# Fitting a minibinder to a Pirellulaceae ferredoxin subunit

How can a binder cover exposed methionines and aromatic rings while also accommodating the charged groups beside them? That is the problem posed by this site on a Pirellulaceae protein, the nitrite reductase (NADH) small subunit/3-phenylpropionate/trans-cinnamate dioxygenase ferredoxin subunit.

Target sequence: MSEYENVGKVTEFEDNVGRAFSIKDRMVAVFRKGDQWYAIDDMCPHMGASLAEGYVEGNSVSCPWHAWRFCIVDGTWEDNPRTKVDCFDVKVENDEVWVRAKPTSDSTSEA

Starting binder, 76 residues: SRKYFRYQKAFQKHALKFYDLYIENGGRDGSEEEFDRLFQKILPEIRKDLGDDDDDEMVRFLRYYFRRLFDFLRAQ

Predicted starting complex, target first:
Amino acid sequence: MSEYENVGKVTEFEDNVGRAFSIKDRMVAVFRKGDQWYAIDDMCPHMGASLAEGYVEGNSVSCPWHAWRFCIVDGTWEDNPRTKVDCFDVKVENDEVWVRAKPTSDSTSEA
Amino acid sequence: SRKYFRYQKAFQKHALKFYDLYIENGGRDGSEEEFDRLFQKILPEIRKDLGDDDDDEMVRFLRYYFRRLFDFLRAQ
Repeated sequence: MSEYENVGKVTEFEDNVGRAFSIKDRMVAVFRKGDQWYAIDDMCPHMGASLAEGYVEGNSVSCPWHAWRFCIVDGTWEDNPRTKVDCFDVKVENDEVWVRAKPTSDSTSEA
Repeated sequence: SRKYFRYQKAFQKHALKFYDLYIENGGRDGSEEEFDRLFQKILPEIRKDLGDDDDDEMVRFLRYYFRRLFDFLRAQ
């Protein structure tokens, strides 16, 4: 059974502006691009800065401290795309945004 | 929750020291044992900073994120 947590209404999110949430024991950054919704781990793997506060250009977010860049769609690290941060499933129902507490698969293994 | 914000701040405060320890002592085999030795070197100062009665949850959170930093450093 998957658990989704409500993170607000669609109207509370601006295009290309991230919002950070504490969901279970994870920090999650949620991004909106029109009708598309993405969520990645909020903590930059370098020094822990909030990626939700980063600069979004295209499908990439730049960490605000040292400008490491990550794809908001699949979590891949731009400098070495075989390495990525966790992604989370997002759904919209009745104009409300829900994020699944369990990360999308494949974030921790090469299986 | 405000406790996870405090744990994030603790990671931010100690990440550079962990990085330095990795450069000096780590990166040899990537094993759980190698990571754990580095993590155990910083954990006492983190415990001192947080003074948190719920130590297991704090350790679980920080172990995950420091392990992730360890893995990213090996991927550079």

The binder faces the site with helices 1 and 3. Each trial mutates the working design, the best so far, and is compared with it. All structures and changes in binding are predictions, with no measurement behind them. Target residues are identified as such, and all others belong to the binder.

## Trial 1: Lysine in place of Arg68

Q: What does lysine in place of Arg68, on helix 3, do?

A: The modelled interaction gets much weaker. Arginine forms a salt bridge with target Asp41, hydrogen-bonds to the backbone of target Met43 and rests on target Pro45. Lysine only grazes target Asp86, suggesting that charge alone cannot replace arginine's broad, hydrogen-bonding tip.

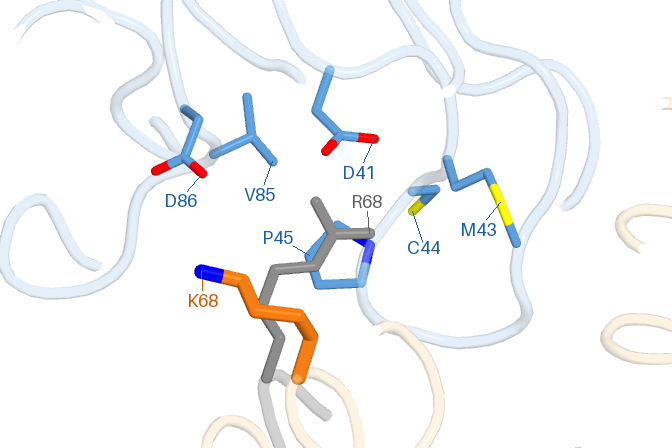
Lysine (orange) in place of Arg68 (gray), with target residues including Asp41, Met43, Pro45 and Asp86 in blue. The close-ups each come from a single predicted structure, whose polar contacts are dashed; the discussion ignores those that don't recur across predictions.

## Trial 2: Arginine in place of Tyr64

Q: How does arginine in place of Tyr64, one turn away, fare?

A: It comes out ahead in the prediction and joins the working design. Tyrosine hydrogen-bonds to target Asp86, whereas arginine engages target Asp25 through a salt bridge and a backbone hydrogen bond. These probably outweigh the repulsion from target Arg26, which both side chains touch.

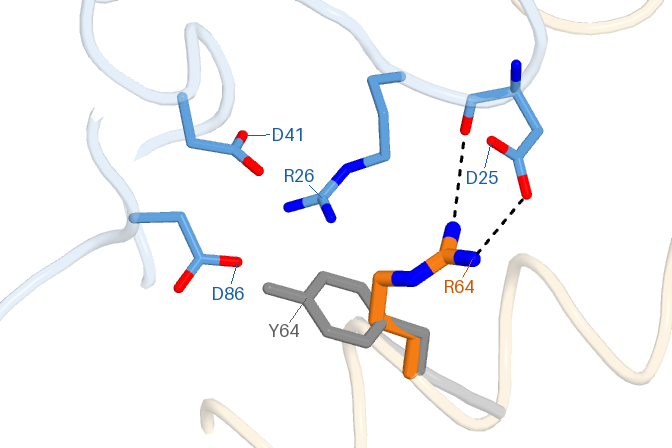
Arginine in place of Tyr64, with target Asp25, Arg26 and Asp86.

## Trial 3: Phenylalanine in place of Tyr4

Q: What follows from phenylalanine in place of Tyr4, on helix 1?

A: The modelled interaction gets weaker. Both rings lie against target Lys24 and Asp25, so local contacts do not explain it. Farther off, Arg68 loses its backbone hydrogen bond to target Met43, pairs with target Asp86 and nears target Arg26.

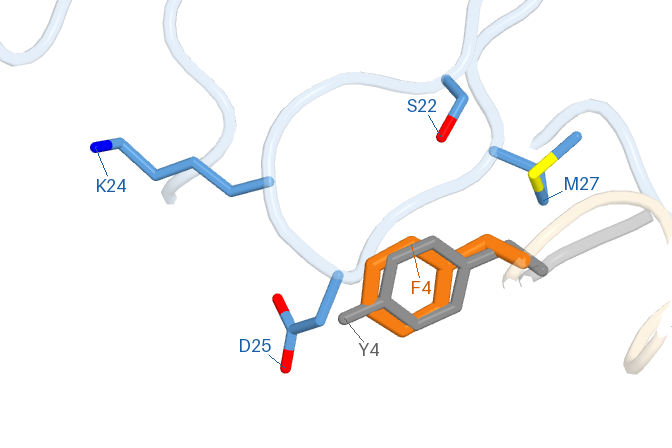
Phenylalanine in place of Tyr4, with target Lys24 and Asp25.

## Trial 4: Leucine 64, glutamate 69, methionine 72

Q: What happens on helix 3 with leucine in place of Arg64, glutamate in place of Leu69 and methionine in place of Phe72?

A: The variant comes out far behind in the prediction, with no reliable placement on the target. It removes the partner of target Asp25, puts a charge where leucine meets target His46, and takes away a ring lying against target Pro45, Trp68 and Trp77. Any of these could be responsible.

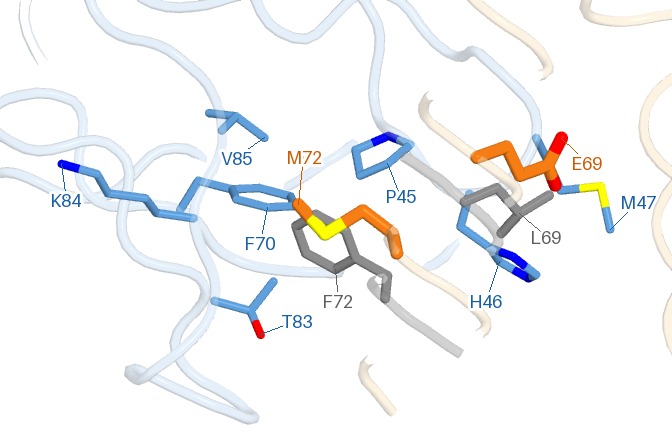
Methionine in place of Phe72 and glutamate in place of Leu69, with target Pro45, His46 and Phe70.

## Trial 5: Methionine in place of Ala15

Q: What is the effect of methionine in place of Ala15, on helix 1?

A: The modelled interaction gets far weaker, and the binder's position becomes uncertain. Alanine sits directly against target Met47, probably leaving too little room for a long side chain.

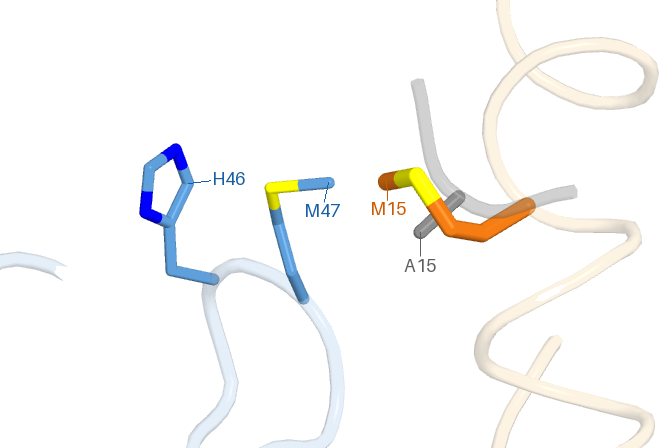
Methionine in place of Ala15, with target His46 and Met47.

## Trial 6: Valine 11, glutamine 57, methionine 72

Q: How do valine in place of Phe11, glutamine in place of Glu57 and methionine in place of Phe72 fare together?

A: They come out far behind in the prediction. On helix 1, valine reaches target Met43 but misses target Met47 and Gly48, which the ring covers. Methionine keeps much of Phe72's patch but loses target Lys84 and Val85, while position 57 on helix 3 has no lasting contact either way. Reduced packing is a plausible cause, though the mutations are not separated here.

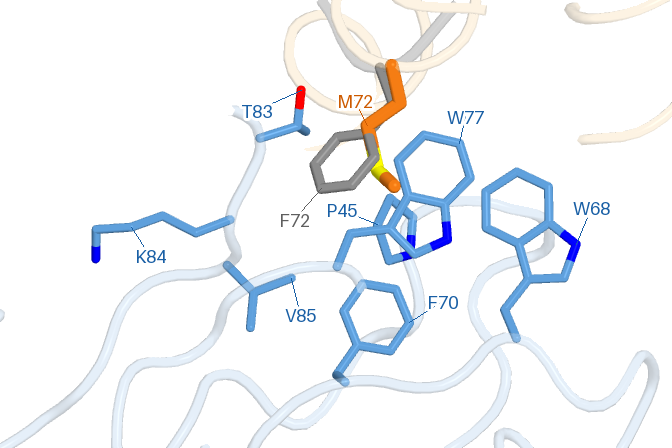
Methionine in place of Phe72, with target Pro45, Trp68, Phe70 and Trp77.

## Trial 7: Alanine 57, arginine 65, phenylalanine 69

Q: What about alanine in place of Glu57, arginine in place of Tyr65 and phenylalanine in place of Leu69, all on helix 3?

A: The modelled interaction gets much weaker, and no dependable complex emerges. Tyr65 hydrogen-bonds to target Asp41 and touches target Met43, while Leu69 meets target His46. A long cation or a rigid ring may fit poorly there, but neither can be singled out.

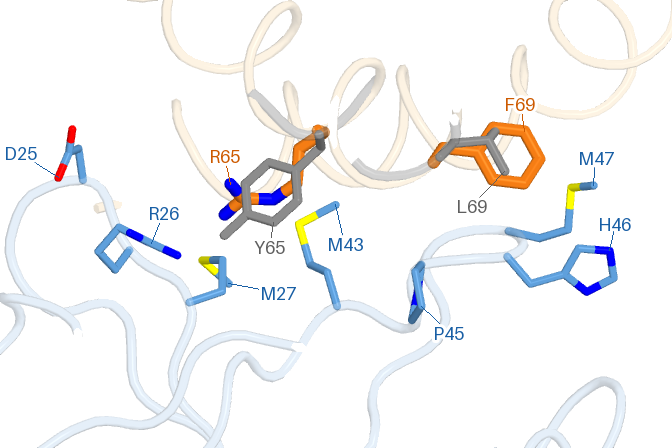
Arginine in place of Tyr65 and phenylalanine in place of Leu69, overlaid on the earlier design's pose, with target Met43 and His46.

## Trial 8: Leucine 8, valine 68, tyrosine 72

Q: What comes of leucine in place of Gln8, valine in place of Arg68 and tyrosine in place of Phe72?

A: This design comes out far behind in the prediction and cannot be placed with confidence. Leucine cannot make Gln8's hydrogen bond from helix 1 to the backbone of target Gly48, valine cannot pair with target Asp41, and tyrosine brings a hydroxyl to a largely nonpolar patch. Each might contribute.

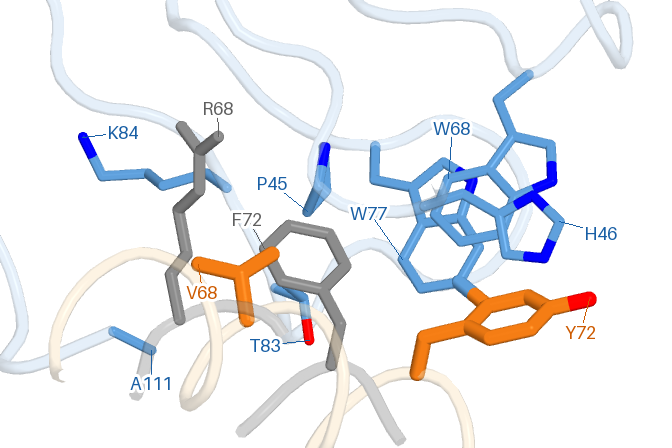
Tyrosine in place of Phe72 and valine in place of Arg68, with target Pro45, Trp68 and Trp77.

## Trial 9: Tryptophan in place of Tyr65

Q: How does tryptophan in place of Tyr65 compare?

A: The modelled interaction gets far weaker, leaving no trustworthy bound arrangement. Tyrosine fits against target Asp41 and Met43, where the larger double ring may be too bulky.

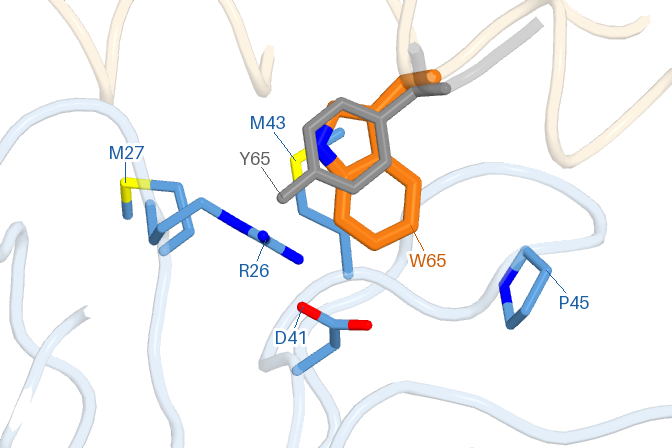
Tryptophan in place of Tyr65, with target Met27, Asp41 and Met43.

## Trial 10: Tyrosine 1, tyrosine 68, lysine 69

Q: What results from tyrosine in place of Ser1, tyrosine in place of Arg68 and lysine in place of Leu69?

A: The trio comes out far behind in the prediction. Tyr1, at the chain's start, finds no stable partner. Tyr68 and Lys69 hydrogen-bond to the target backbone at Asp86 and His46 respectively, but the salt bridge to target Asp41 is gone. Losing arginine is a plausible cause, given trial 1, though the other mutations may share in it.

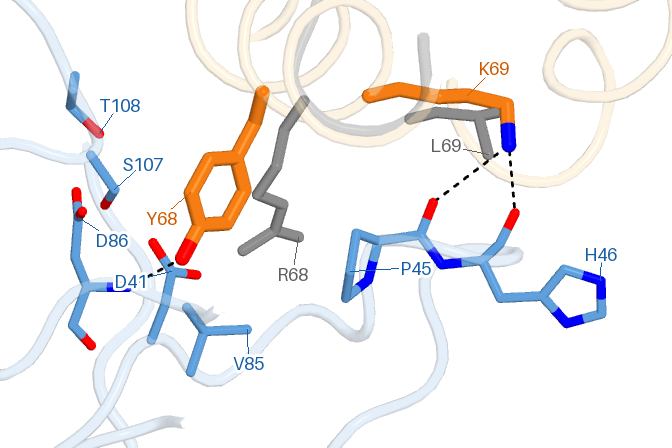
Tyrosine in place of Arg68 and lysine in place of Leu69, with target Asp41, His46 and Asp86.

## Trial 11: Valine in place of Phe11

Q: What does valine in place of Phe11 do alone?

A: The modelled interaction gets much weaker. Phenylalanine spans target Met43, Met47 and Gly48, while valine reaches only the first. Leu16 also loses target Met47, and Gln8 its hydrogen bond to target Gly48, so the ring appears to seat this stretch of helix 1. This mutation could suffice to explain trial 6.

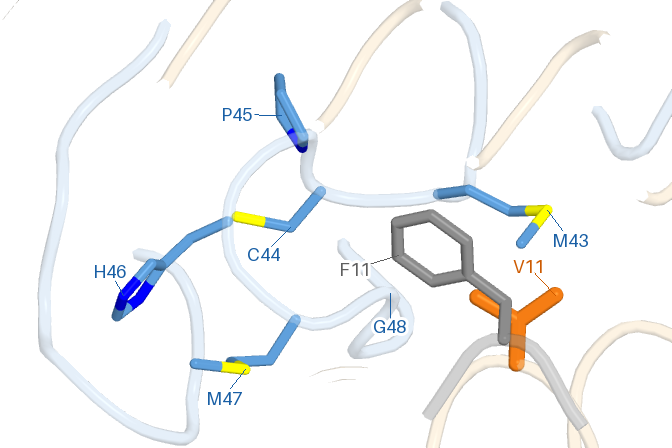
Valine in place of Phe11, with target Met43, Met47 and Gly48.

## Trial 12: Tyrosine in place of Leu69

Q: Where does tyrosine in place of Leu69 leave the design?

A: It comes out behind in the prediction. Either residue touches target His46, but with tyrosine, Phe72 leaves target Phe70 and Lys84, and Ala75 loses its backbone hydrogen bond to target Asn80. The ring may nudge the end of helix 3 aside.

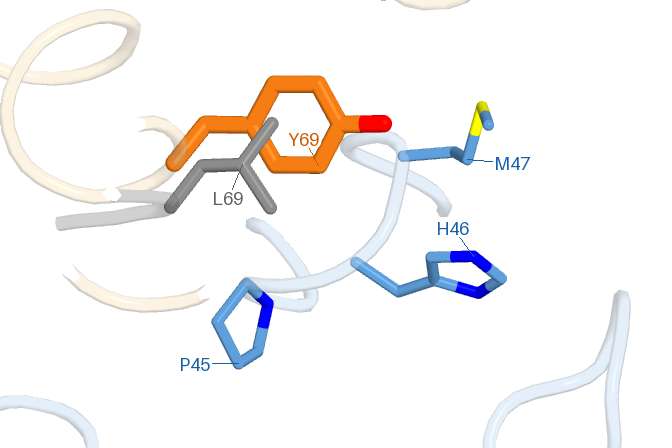
Tyrosine in place of Leu69, with target Pro45, His46 and Met47.

## Trial 13: Asparagine in place of Tyr65

Q: What happens with asparagine in place of Tyr65?

A: The modelled interaction gets stronger, and the mutation is carried forward. Asparagine stays against target Met43 but gives up tyrosine's hydrogen bond and packing with target Asp41. No new contact explains the gain. Relief of crowding is possible, and would fit the results with tryptophan and arginine here.

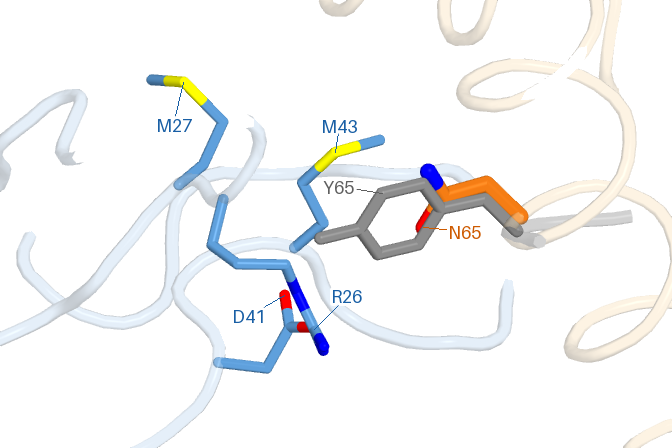
Asparagine in place of Tyr65, with target Asp41 and Met43.

## Trial 14: Phenylalanine 4, glutamate 19, glutamine 69

Q: How do phenylalanine in place of Tyr4, glutamate in place of Tyr19 and glutamine in place of Leu69 fare?

A: They come out ahead in the prediction, and all three enter the working design. Glu19, on helix 1, retains tyrosine's contact with target Met47 and adds a hydrogen bond to target His46. Gln69 touches that histidine as leucine does, and also bonds to its backbone. Phe4 lies against target Lys24 and Asp25, while Arg68 trades target Met43 and Pro45 for a salt bridge with target Asp86.

Since Phe4 alone falls behind in trial 3, the histidine bonds are the likelier benefit. The surrounding design differs, however, and neither bond is tested separately.

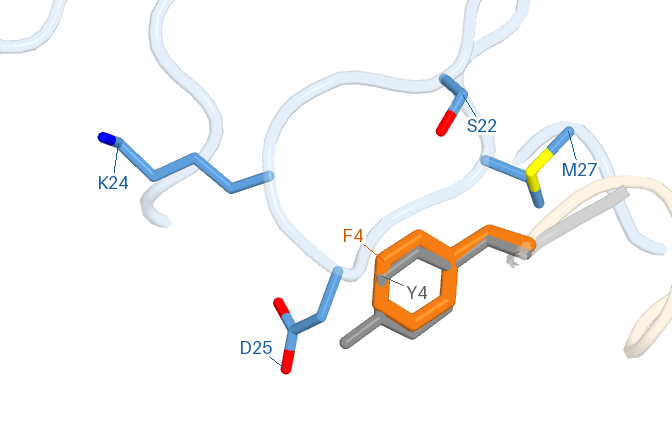
Phenylalanine in place of Tyr4, with target Ser22, Lys24, Asp25 and Met27.

## Trial 15: Alanine 33, valine 52, lysine 53

Q: What follows from alanine in place of Glu33, valine in place of Asp52 and lysine in place of Asp53?

A: The variant comes out about level in the prediction and is not kept. These positions, on helix 2 and the following loop, have no lasting target contact before or after, which probably explains the tie.

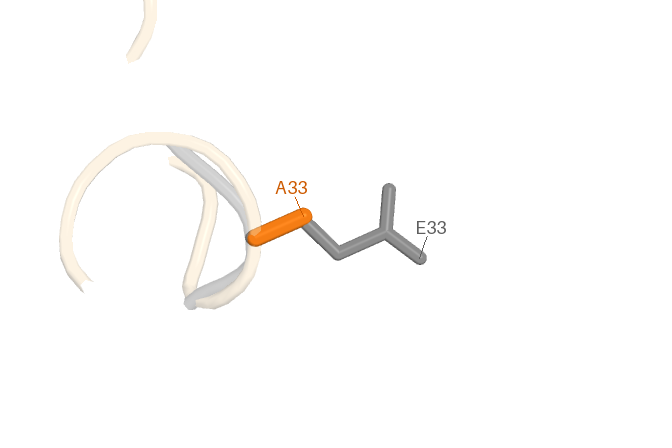
Alanine in place of Glu33, with no target residue near enough to draw.

## Trial 16: Lysine in place of Gln8

Q: What does lysine in place of Gln8 do?

A: The modelled interaction is essentially unchanged, and glutamine stays. Both side chains touch target Met27 and Met43. Lysine forms a salt bridge with target Asp42, whereas glutamine hydrogen-bonds to that aspartate and to the backbone of target Gly48. The exchange seems roughly even.

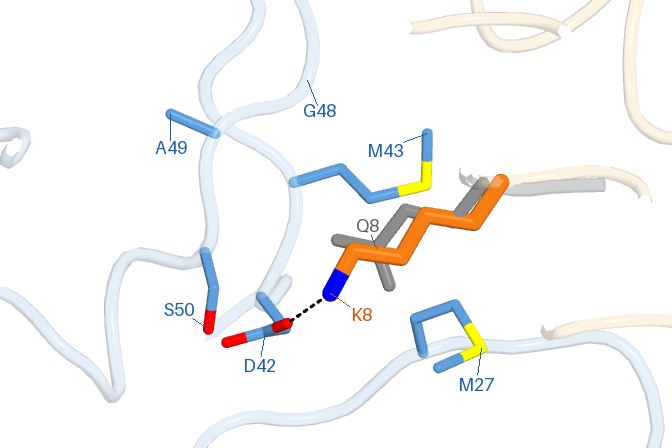
Lysine in place of Gln8, with target Met27, Asp42, Met43 and Gly48.

## The resulting design

The best design carries Phe4, Glu19, Arg64, Asn65 and Gln69. It comes out far ahead of the start in the prediction, with a confidently modelled interface.

Final sequence: SRKFFRYQKAFQKHALKFEDLYIENGGRDGSEEEFDRLFQKILPEIRKDLGDDDDDEMVRFLRRNFRRQFDFLRAQ

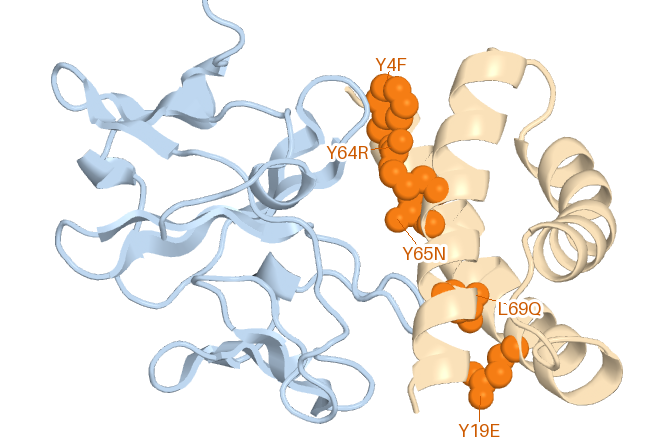
The final complex, with the target pale blue, the binder pale orange and side chains that differ from the start as orange spheres.

## What this target wants from a binder

The predictions favor close nonpolar packing around target Met43 and Met47, with a ring at binder position 11 and a small residue at 15. Phe72 covers target Pro45, Trp68 and Trp77 and seems worth keeping, although it is never mutated alone.

Around this core, they favor arginine at 64 and 68, facing target Asp25 and Asp86 in the final model, and a compact asparagine at 65. Glutamate at 19 and glutamine at 69 offer hydrogen bonds to target His46, though their support comes from a combined trial. Position 8 accepts glutamine or lysine.

The predictions argue against lysine at 68, valine at 11 and added bulk at 15, 65 or 69.